# Substitutions in a minibinder against an Rrf2 family regulator

The target is a bacterial transcriptional regulator of the Rrf2 family, and the sequence used may represent just one domain of it.

Target sequence: MTTSTRFAVAVHILTGLAVHENVPLTSEIISRSASTNPSVIRRIMSTLNEAGFSHSQLGKGGGALLAKPADQITLLDVFRAVETASIFALHRTAPDVGCAIGKYIQPILQEKMDIATAALELELSKVTIADIAAQIEESGRVCPDLIASLNKTRV

Starting binder, 66 residues: SKSGLSEDELIEMFNALWKMMKALGISEDSPEMKEFSKGFEQLEDDEDAFYDFLKDQYDKLLRIAQ

The predicted pose of the binder on its target:
Amino acid sequence: MTTSTRFAVAVHILTGLAVHENVPLTSEIISRSASTNPSVIRRIMSTLNEAGFSHSQLGKGGGALLAKPADQITLLDVFRAVETASIFALHRTAPDVGCAIGKYIQPILQEKMDIATAALELELSKVTIADIAAQIEESGRVCPDLIASLNKTRV
Amino acid sequence: SKSGLSEDELIEMFNALWKMMKALGISEDSPEMKEFSKGFEQLEDDEDAFYDFLKDQYDKLLRIAQ
């Protein structure tokens, strides 16, 4: 994992869809909430649609909606859908096997990295989009003004 | 790619420029902003051309900010 924000933005999108149940959200609305360009949002939304977490409702008044219950989407599910690179990487060139360190370091290190990866994945599997949405709603920071702002654009 | 930047780093540059345009008062509905966002399509076709596009946009924004 490097400097990518894809996972965080994907979770932001799905959480918004969960909090605003049955209200199709456009990439422009999500863009403002996530401070992320609408074209980047659409690319991430396409990935989420392909993974079966969301779908697009076409036409006037259209946008994105959840395609499955928010309590059935774990953070691990989202992570696997949007992250393509391994968290860790080994040496790009095989180490010198004529040295004991070079001969043995990769399998030993790989075992430790696998344990760390499994622990991360286990923790992500314990949290659903519904859990995050519920904590936001408990904080009283649901965005009712975003919906009201949409109606205000008629002024 | 000649830039040495990953795809994700290029996307972050794109997003940073977009925020800079908004900070300079360029409307999200403007033709300039819509054209900028359409430039994102270059990423899939030619990362080097997309990098050059970002550099050009940055230079233009610096002139506006001065």

The site combined the target's N-terminal region, around Ser4 and Arg6, with a loop at Ser35, Thr36 and Asn37 and the following helix, which carries Pro38, Ser39, Val40, Arg42 and Arg43. The binder approached it with two helices.

All structures and outcomes here came from computation, not from measurements. Each trial was compared with the parent, meaning the best design up to that point. Substitutions always refer to binder residues.

## Trial 1: Glu12Thr/Asn15Val/Glu44Ala

With Glu12Thr/Asn15Val/Glu44Ala, predicted binding deteriorated. In the binder's first helix, Asn15 had hydrogen-bonded to the backbone of target Ser35 and Asn37. Valine has no polar side-chain atoms and kept only the packing against target Thr36. Binder Thr12 still bonded to target Thr5, and loop position 44 stayed marginal. The lost backbone bonds were a plausible cause, though not isolated, and new contacts from binder Glu7 and Ile11 to target Arg6 did not compensate.

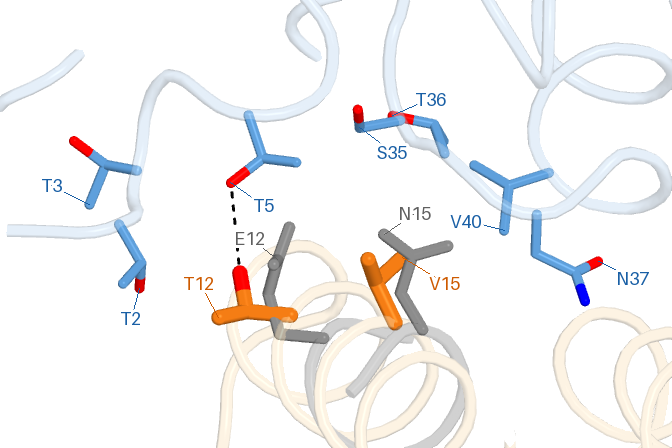
Asn15Val and Glu12Thr near target Thr5, Ser35, Thr36 and Asn37, with old side chains gray, new ones orange and target residues blue. In every panel, a dashed line is a polar contact in that particular model; a bond that most other predictions lack is treated as absent in the text.

## Trial 2: Glu7Trp/Asp8Thr/Phe14Gln

The model put binding after Glu7Trp/Asp8Thr/Phe14Gln far below the parent's, and could not place the binder reliably. Binder Glu7 and Asp8 had formed salt bridges with target Arg43 and Arg6, respectively, while Phe14 had rested on target Asn37 and Val40. Both charges and the ring went at once, so the blame could not be divided.

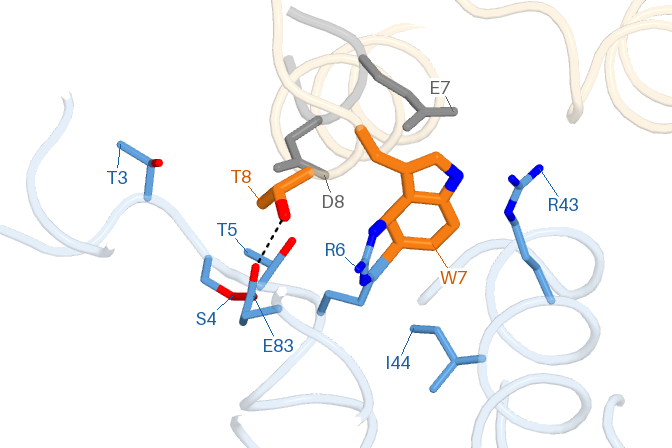
Asp8Thr and Glu7Trp beside target Ser4, Arg6 and Arg43.

## Trial 3: Ile11Leu/Glu12Asn/Trp18Tyr

Ile11Leu/Glu12Asn/Trp18Tyr was flagged for a large drop in predicted affinity, with no dependable docking. Binder Trp18 had covered the target from Ser35 through Pro38, an area that tyrosine's smaller ring may not span. However, the substitutions also altered binder Ile11, which lay against target Val40, and Glu12, which bonded to target Thr5.

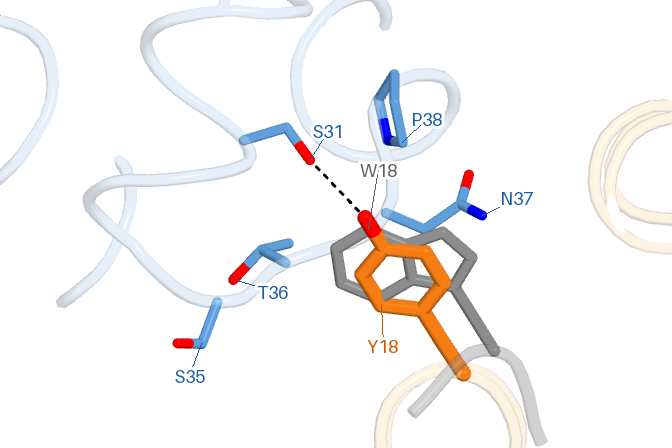
Trp18Tyr next to target Ser35, Thr36, Asn37 and Pro38.

## Trial 4: Ser37Glu

Carrying Ser37Glu, the binder was expected to bind worse than the parent. This second-helix serine had hydrogen-bonded to target Asn37 and, through a backbone bond, to target Ser39. Glutamate kept the former and lost the latter. Binder Glu41 newly engaged target Ser39 and Arg42, and Glu44 paired with target Arg43, so the contacts did not readily explain the decline. A long, charged side chain may simply have suited this spot poorly.

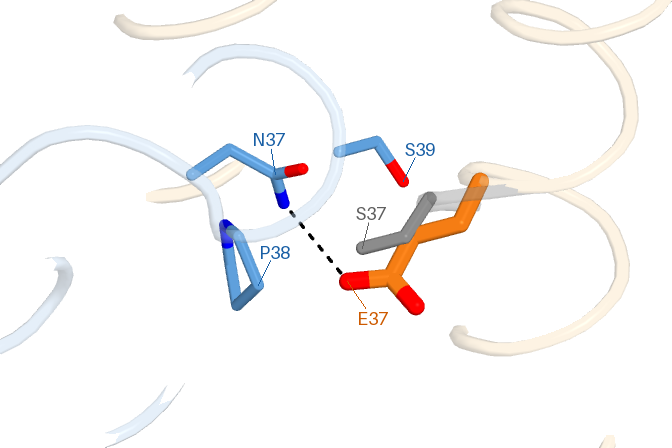
Ser37Glu facing target Asn37, Pro38 and Ser39.

## Trial 5: Glu12Lys/Glu28Arg/Ser37Glu

For Glu12Lys/Glu28Arg/Ser37Glu, predicted binding deteriorated sharply, and the binder's position became uncertain. Binder Glu12 had bonded to target Thr5, and Glu28, in a loop, had only grazed target Arg32. Since Ser37Glu alone cost less, the charge reversals probably added to the damage, perhaps through repulsion from this arginine-rich surface.

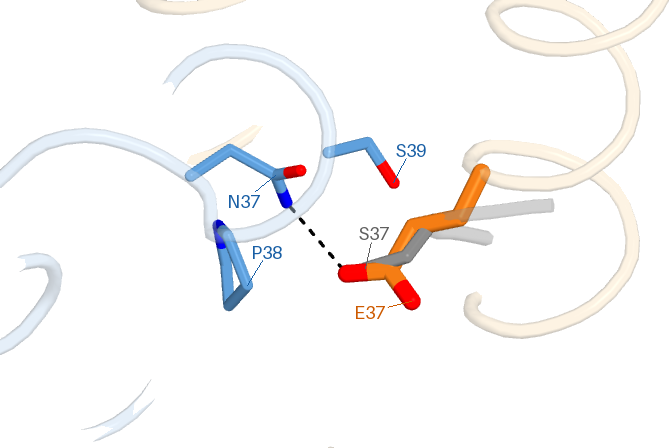
Ser37Glu with target Asn37, Pro38 and Ser39 around it.

## Trial 6: Asn15Gln

According to the model, Asn15Gln moved binding upward. Glutamine kept the packing on target Thr36 and the hydrogen bond to the backbone of target Asn37. The bond to target Ser35 disappeared, as did binder Lys19's contact with that residue. The extra methylene may have let the amide sit more comfortably, although the contacts alone did not explain the gain. This variant became the parent.

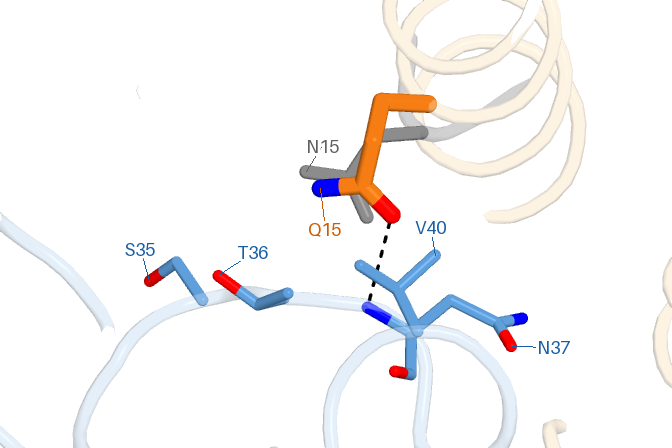
Asn15Gln alongside target Ser35, Thr36, Asn37 and Val40.

## Trial 7: Glu7Gln/Ser37Asn/Glu44Val

Glu7Gln/Ser37Asn/Glu44Val registered a rise in predicted affinity. In the parent, binder Glu7 and Glu44 had both formed salt bridges with target Arg43. Now Gln7 hydrogen-bonded to that arginine and Val44 packed against it, while binder Asp45 supplied a salt bridge.

The binder's new Asn37 bonded to target Asn37 but lost the backbone bond to target Ser39. Binder Glu41 engaged that serine and paired with target Arg42, much as it had with Ser37Glu, so those contacts were no guarantee of improvement. No single substitution could be credited, and all three were carried forward into the new parent.

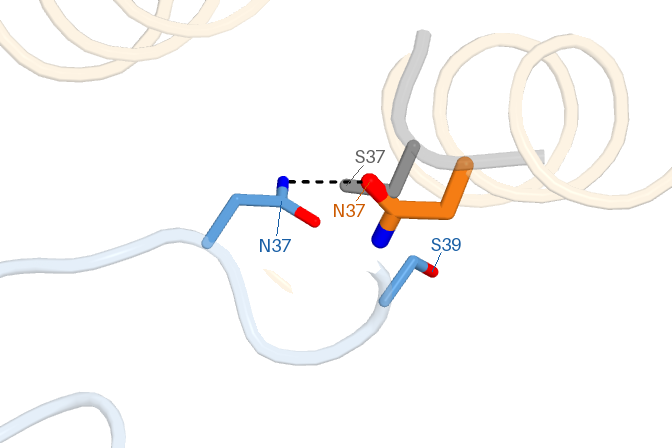
Ser37Asn opposite target Asn37 and Ser39.

## Trial 8: Trp18Asp/Phe40Met/Asp45Gln

Carrying Trp18Asp/Phe40Met/Asp45Gln, the binder was predicted to bind far worse, and no convincing complex emerged. It gave up the tryptophan over the target loop, the phenylalanine against target Ser39, Val40 and Arg43, and the Asp45 charge that paired with that arginine. Any of these losses could have mattered.

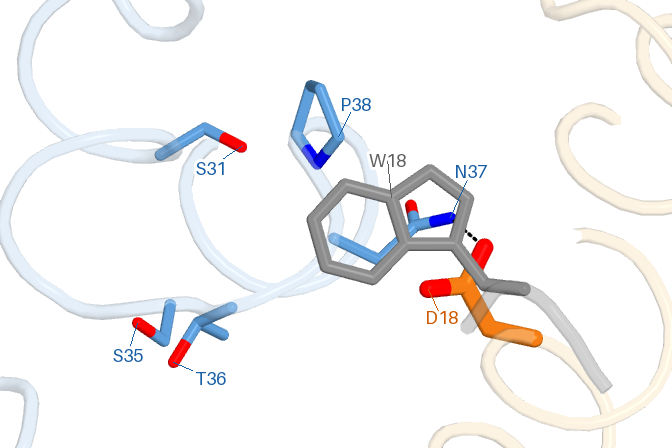
Trp18Asp near target Ser35, Thr36, Asn37 and Pro38.

## Trial 9: Phe14Ile

With Phe14Ile alone, predicted binding deteriorated greatly. Isoleucine still touched target Asn37 and Val40, and binder Gln15 even gained a bond to the backbone of target Ser35. The contacts therefore gave little warning. Presumably a branched aliphatic group could not reproduce the broad, flat fit of the phenyl ring.

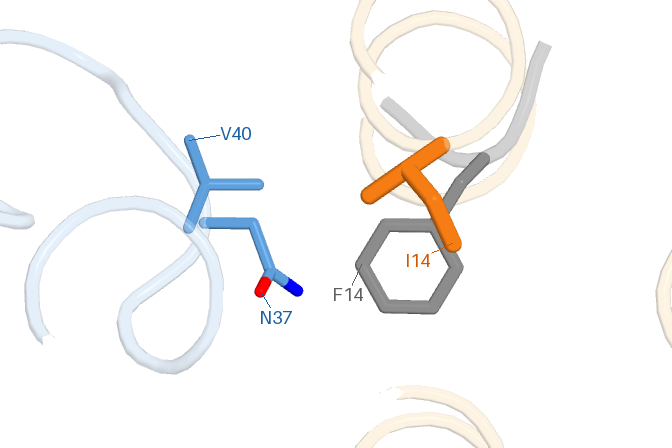
Phe14Ile against target Asn37 and Val40.

## Trial 10: Asp8Ser/Phe14Tyr/Val44Gly

Modelled binding fell a long way after Asp8Ser/Phe14Tyr/Val44Gly. Binder Ser8 lost the salt bridge to target Arg6 and only brushed target Thr2 and Ser4, while Gly44 had no side chain to lay against target Arg43. Binder Tyr14 kept its packing and added a hydrogen bond to target Asn37. Whether that hydroxyl helped or hurt was hidden by the other substitutions.

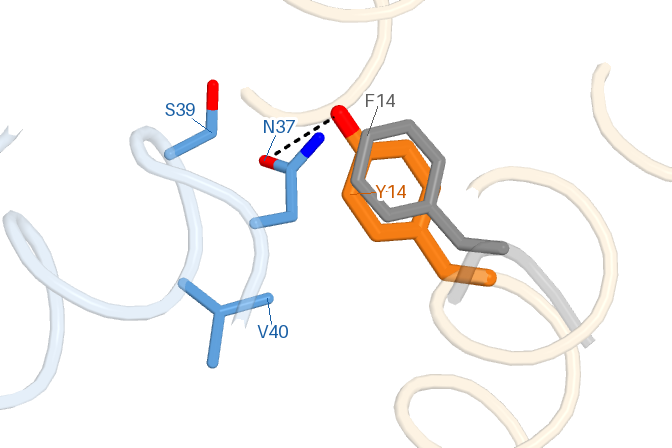
Phe14Tyr beside target Asn37, Ser39 and Val40.

## Trial 11: Gln15Asp/Trp18Gln/Phe40Trp

The affinity prediction for Gln15Asp/Trp18Gln/Phe40Trp came back far down, without a trustworthy placement. Binder Gln15 had packed on target Thr36 and Val40 and bonded to the backbone of target Asn37, and aspartate is both shorter and unable to donate a side-chain hydrogen bond. Position 18 also lost its broad ring, while the bulkier Trp40 may have crowded the target helix.

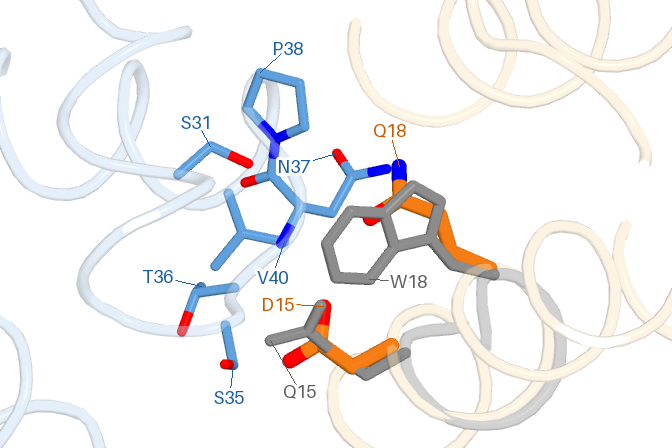
Trp18Gln and Gln15Asp near target Ser35 through Pro38 and Val40, with the variant laid onto the earlier design's pose.

## Trial 12: Ile11Met/Glu41Lys/Asp45Asn

Carrying Ile11Met/Glu41Lys/Asp45Asn, the binder was expected to bind much worse. Met11 still packed on target Val40, but Lys41 kept none of glutamate's contacts with target Ser39 and Arg42. Binder Asn45 offered target Arg43 a hydrogen bond in place of a salt bridge, and Gln7 let go of that arginine. Poorer charge complementarity was a likely explanation.

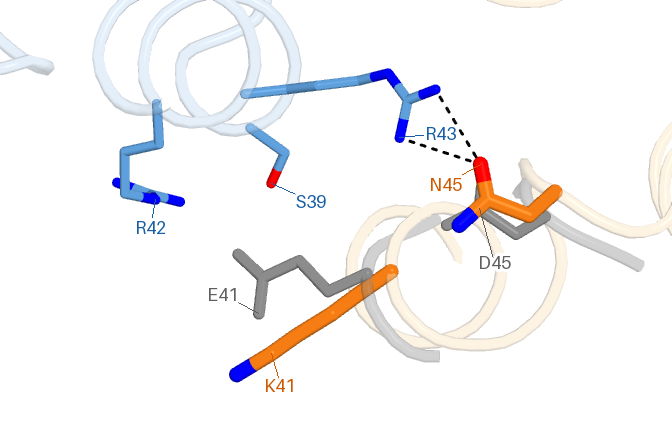
Glu41Lys and Asp45Asn facing target Ser39, Arg42 and Arg43.

## Trial 13: Phe14His

For Phe14His, predicted binding deteriorated steeply. Histidine touched target Asn37 but no longer Val40. Binder Ile11 also lost target Val40 and Gln7 lost target Arg43, although binder Asn37 gained a backbone bond to target Ser39. Together with Phe14Ile, this suggested that neither a smaller polar ring nor hydrophobicity alone could stand in for phenylalanine.

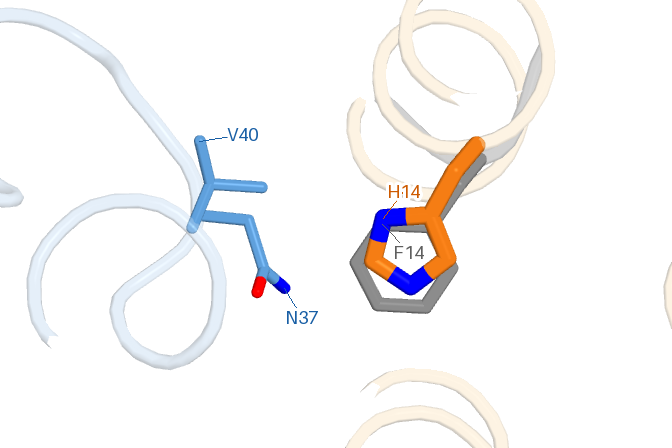
Phe14His next to target Asn37 and Val40.

## Trial 14: Phe40Ser

Phe40Ser moved the model's estimate of binding far downward. The second-helix ring had lain against target Ser39, Val40 and Arg43, whereas serine hardly reached Ser39. Binder Trp18 also lost contact with target Pro38, suggesting that Phe40 both buried surface and helped seat the rest of the interface.

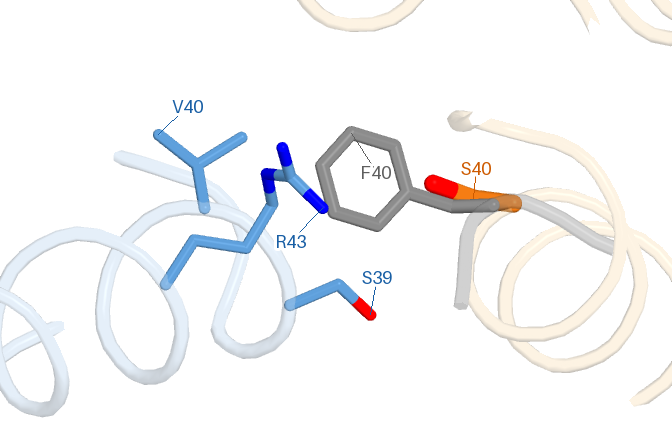
Phe40Ser opposite target Ser39, Val40 and Arg43.

## Trial 15: Asp8Ala/Asn37Leu/Val44Ala

Asp8Ala/Asn37Leu/Val44Ala was marked by a large fall in computed affinity, and its docking was unresolved. Alanine could not replace binder Asp8's salt bridge to target Arg6, and leucine could not hydrogen-bond to target Asn37 through its side chain. Binder Ala44 also offered less surface to target Arg43. Their separate costs remained unknown.

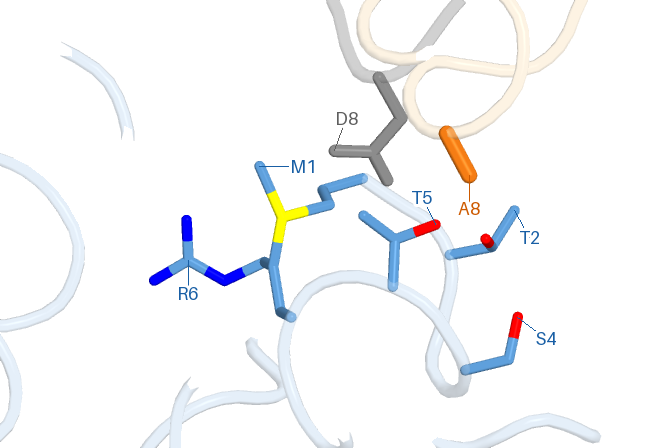
Asp8Ala near target Thr2, Ser4 and Arg6.

## Trial 16: Asp8Asn/Phe36Met/Asn37Ser

Carrying Asp8Asn/Phe36Met/Asn37Ser, the binder was predicted to bind far less well. Asn8 kept a hydrogen bond to target Arg6 without the charge pairing. Restoring serine at binder position 37 left only glancing contacts with target Asn37 and Ser39, and Trp18 slipped off target Pro38. Binder Phe36 had scarcely touched the target, and Met36 made no consistent contact, so any effect there may have come through the binder's own packing.

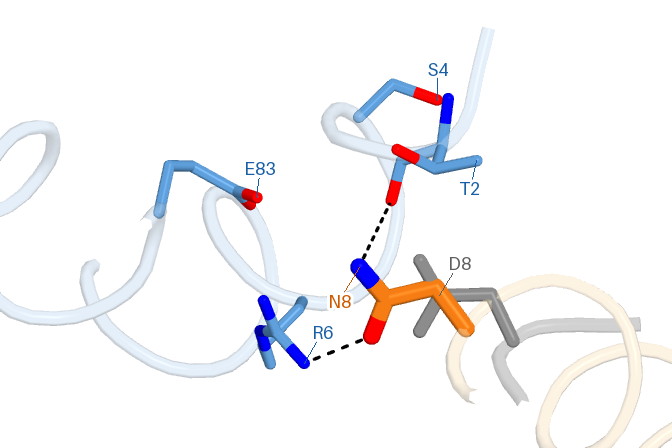
Asp8Asn beside target Thr2, Ser4 and Arg6.

## Trial 17: Asp8Tyr/Gln15Ile/Asp45Glu

With Asp8Tyr/Gln15Ile/Asp45Glu, predicted binding deteriorated severely, leaving no reliable binding geometry. Tyrosine removed the charge facing target Arg6, and isoleucine removed the amide that had bonded to the backbone of target Asn37. Asp45Glu preserved the charge near target Arg43 and looked the mildest substitution, but it was not tested alone.

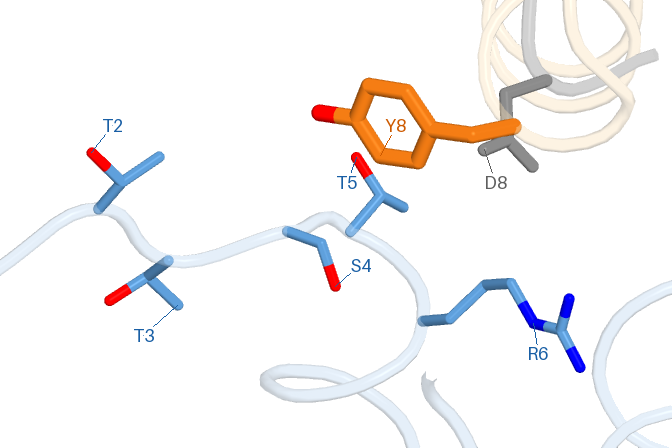
Asp8Tyr near target Ser4, Thr5 and Arg6.

## Trial 18: Glu12Gln/Gln15Arg/Phe40Asp

The model placed binding after Glu12Gln/Gln15Arg/Phe40Asp far beneath the parent's and could not settle on an orientation. Binder Glu12 no longer had a stable target contact in the parent, making the other positions likelier causes. Arg15 brought a long cation to the target loop, while Asp40 replaced the ring on target Val40 with a small charged group. Phe40Ser had already shown how costly losing that ring could be.

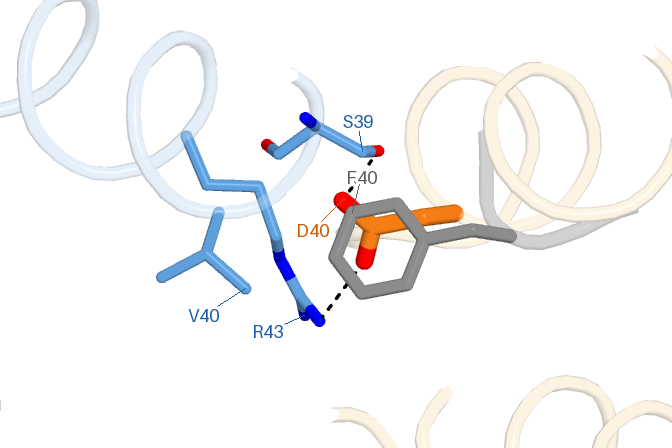
Phe40Asp facing target Ser39, Val40 and Arg43.

## What this target wants from a binder

The best design came from trial 7 and carried Glu7Gln/Asn15Gln/Ser37Asn/Glu44Val. It was predicted to bind far better than the starting design, with a confidently modelled interface.

Final binder: SKSGLSQDELIEMFQALWKMMKALGISEDSPEMKEFNKGFEQLVDDEDAFYDFLKDQYDKLLRIAQ

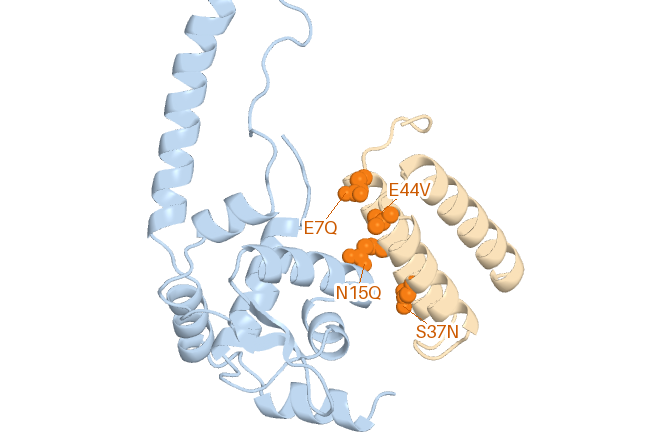
The whole final complex, with the target pale blue, the binder pale orange and side chains that differ from the start as orange spheres.

The predictions favored a hydrophobic center around target Val40, built from binder Ile11, Phe14 and Phe40, with Trp18 covering target Ser35 through Pro38. The two phenylalanines had the firmest support, since single substitutions at either were very costly. Evidence for Ile11 and Trp18 came only from their contacts and from combined substitutions.

Around target Asn37, the predictions favored neutral amides. Glutamine at binder position 15 improved on asparagine by itself, while asparagine at binder position 37 succeeded as part of a group.

At the edges, the favored design paired binder Asp8, Glu41 and Asp45 with target Arg6, Arg42 and Arg43, respectively, though none of these acids was tested in isolation. More negative charge was not always better, as neutral Gln7 and Val44 served well beside target Arg43.

The predictions argued against shrinking the aromatic side chains, putting glutamate at binder position 37, and, less directly, removing those three acids or adding positive charge. They also warned against trusting an extra hydrogen bond or salt bridge, since several variants gained one and still fared worse.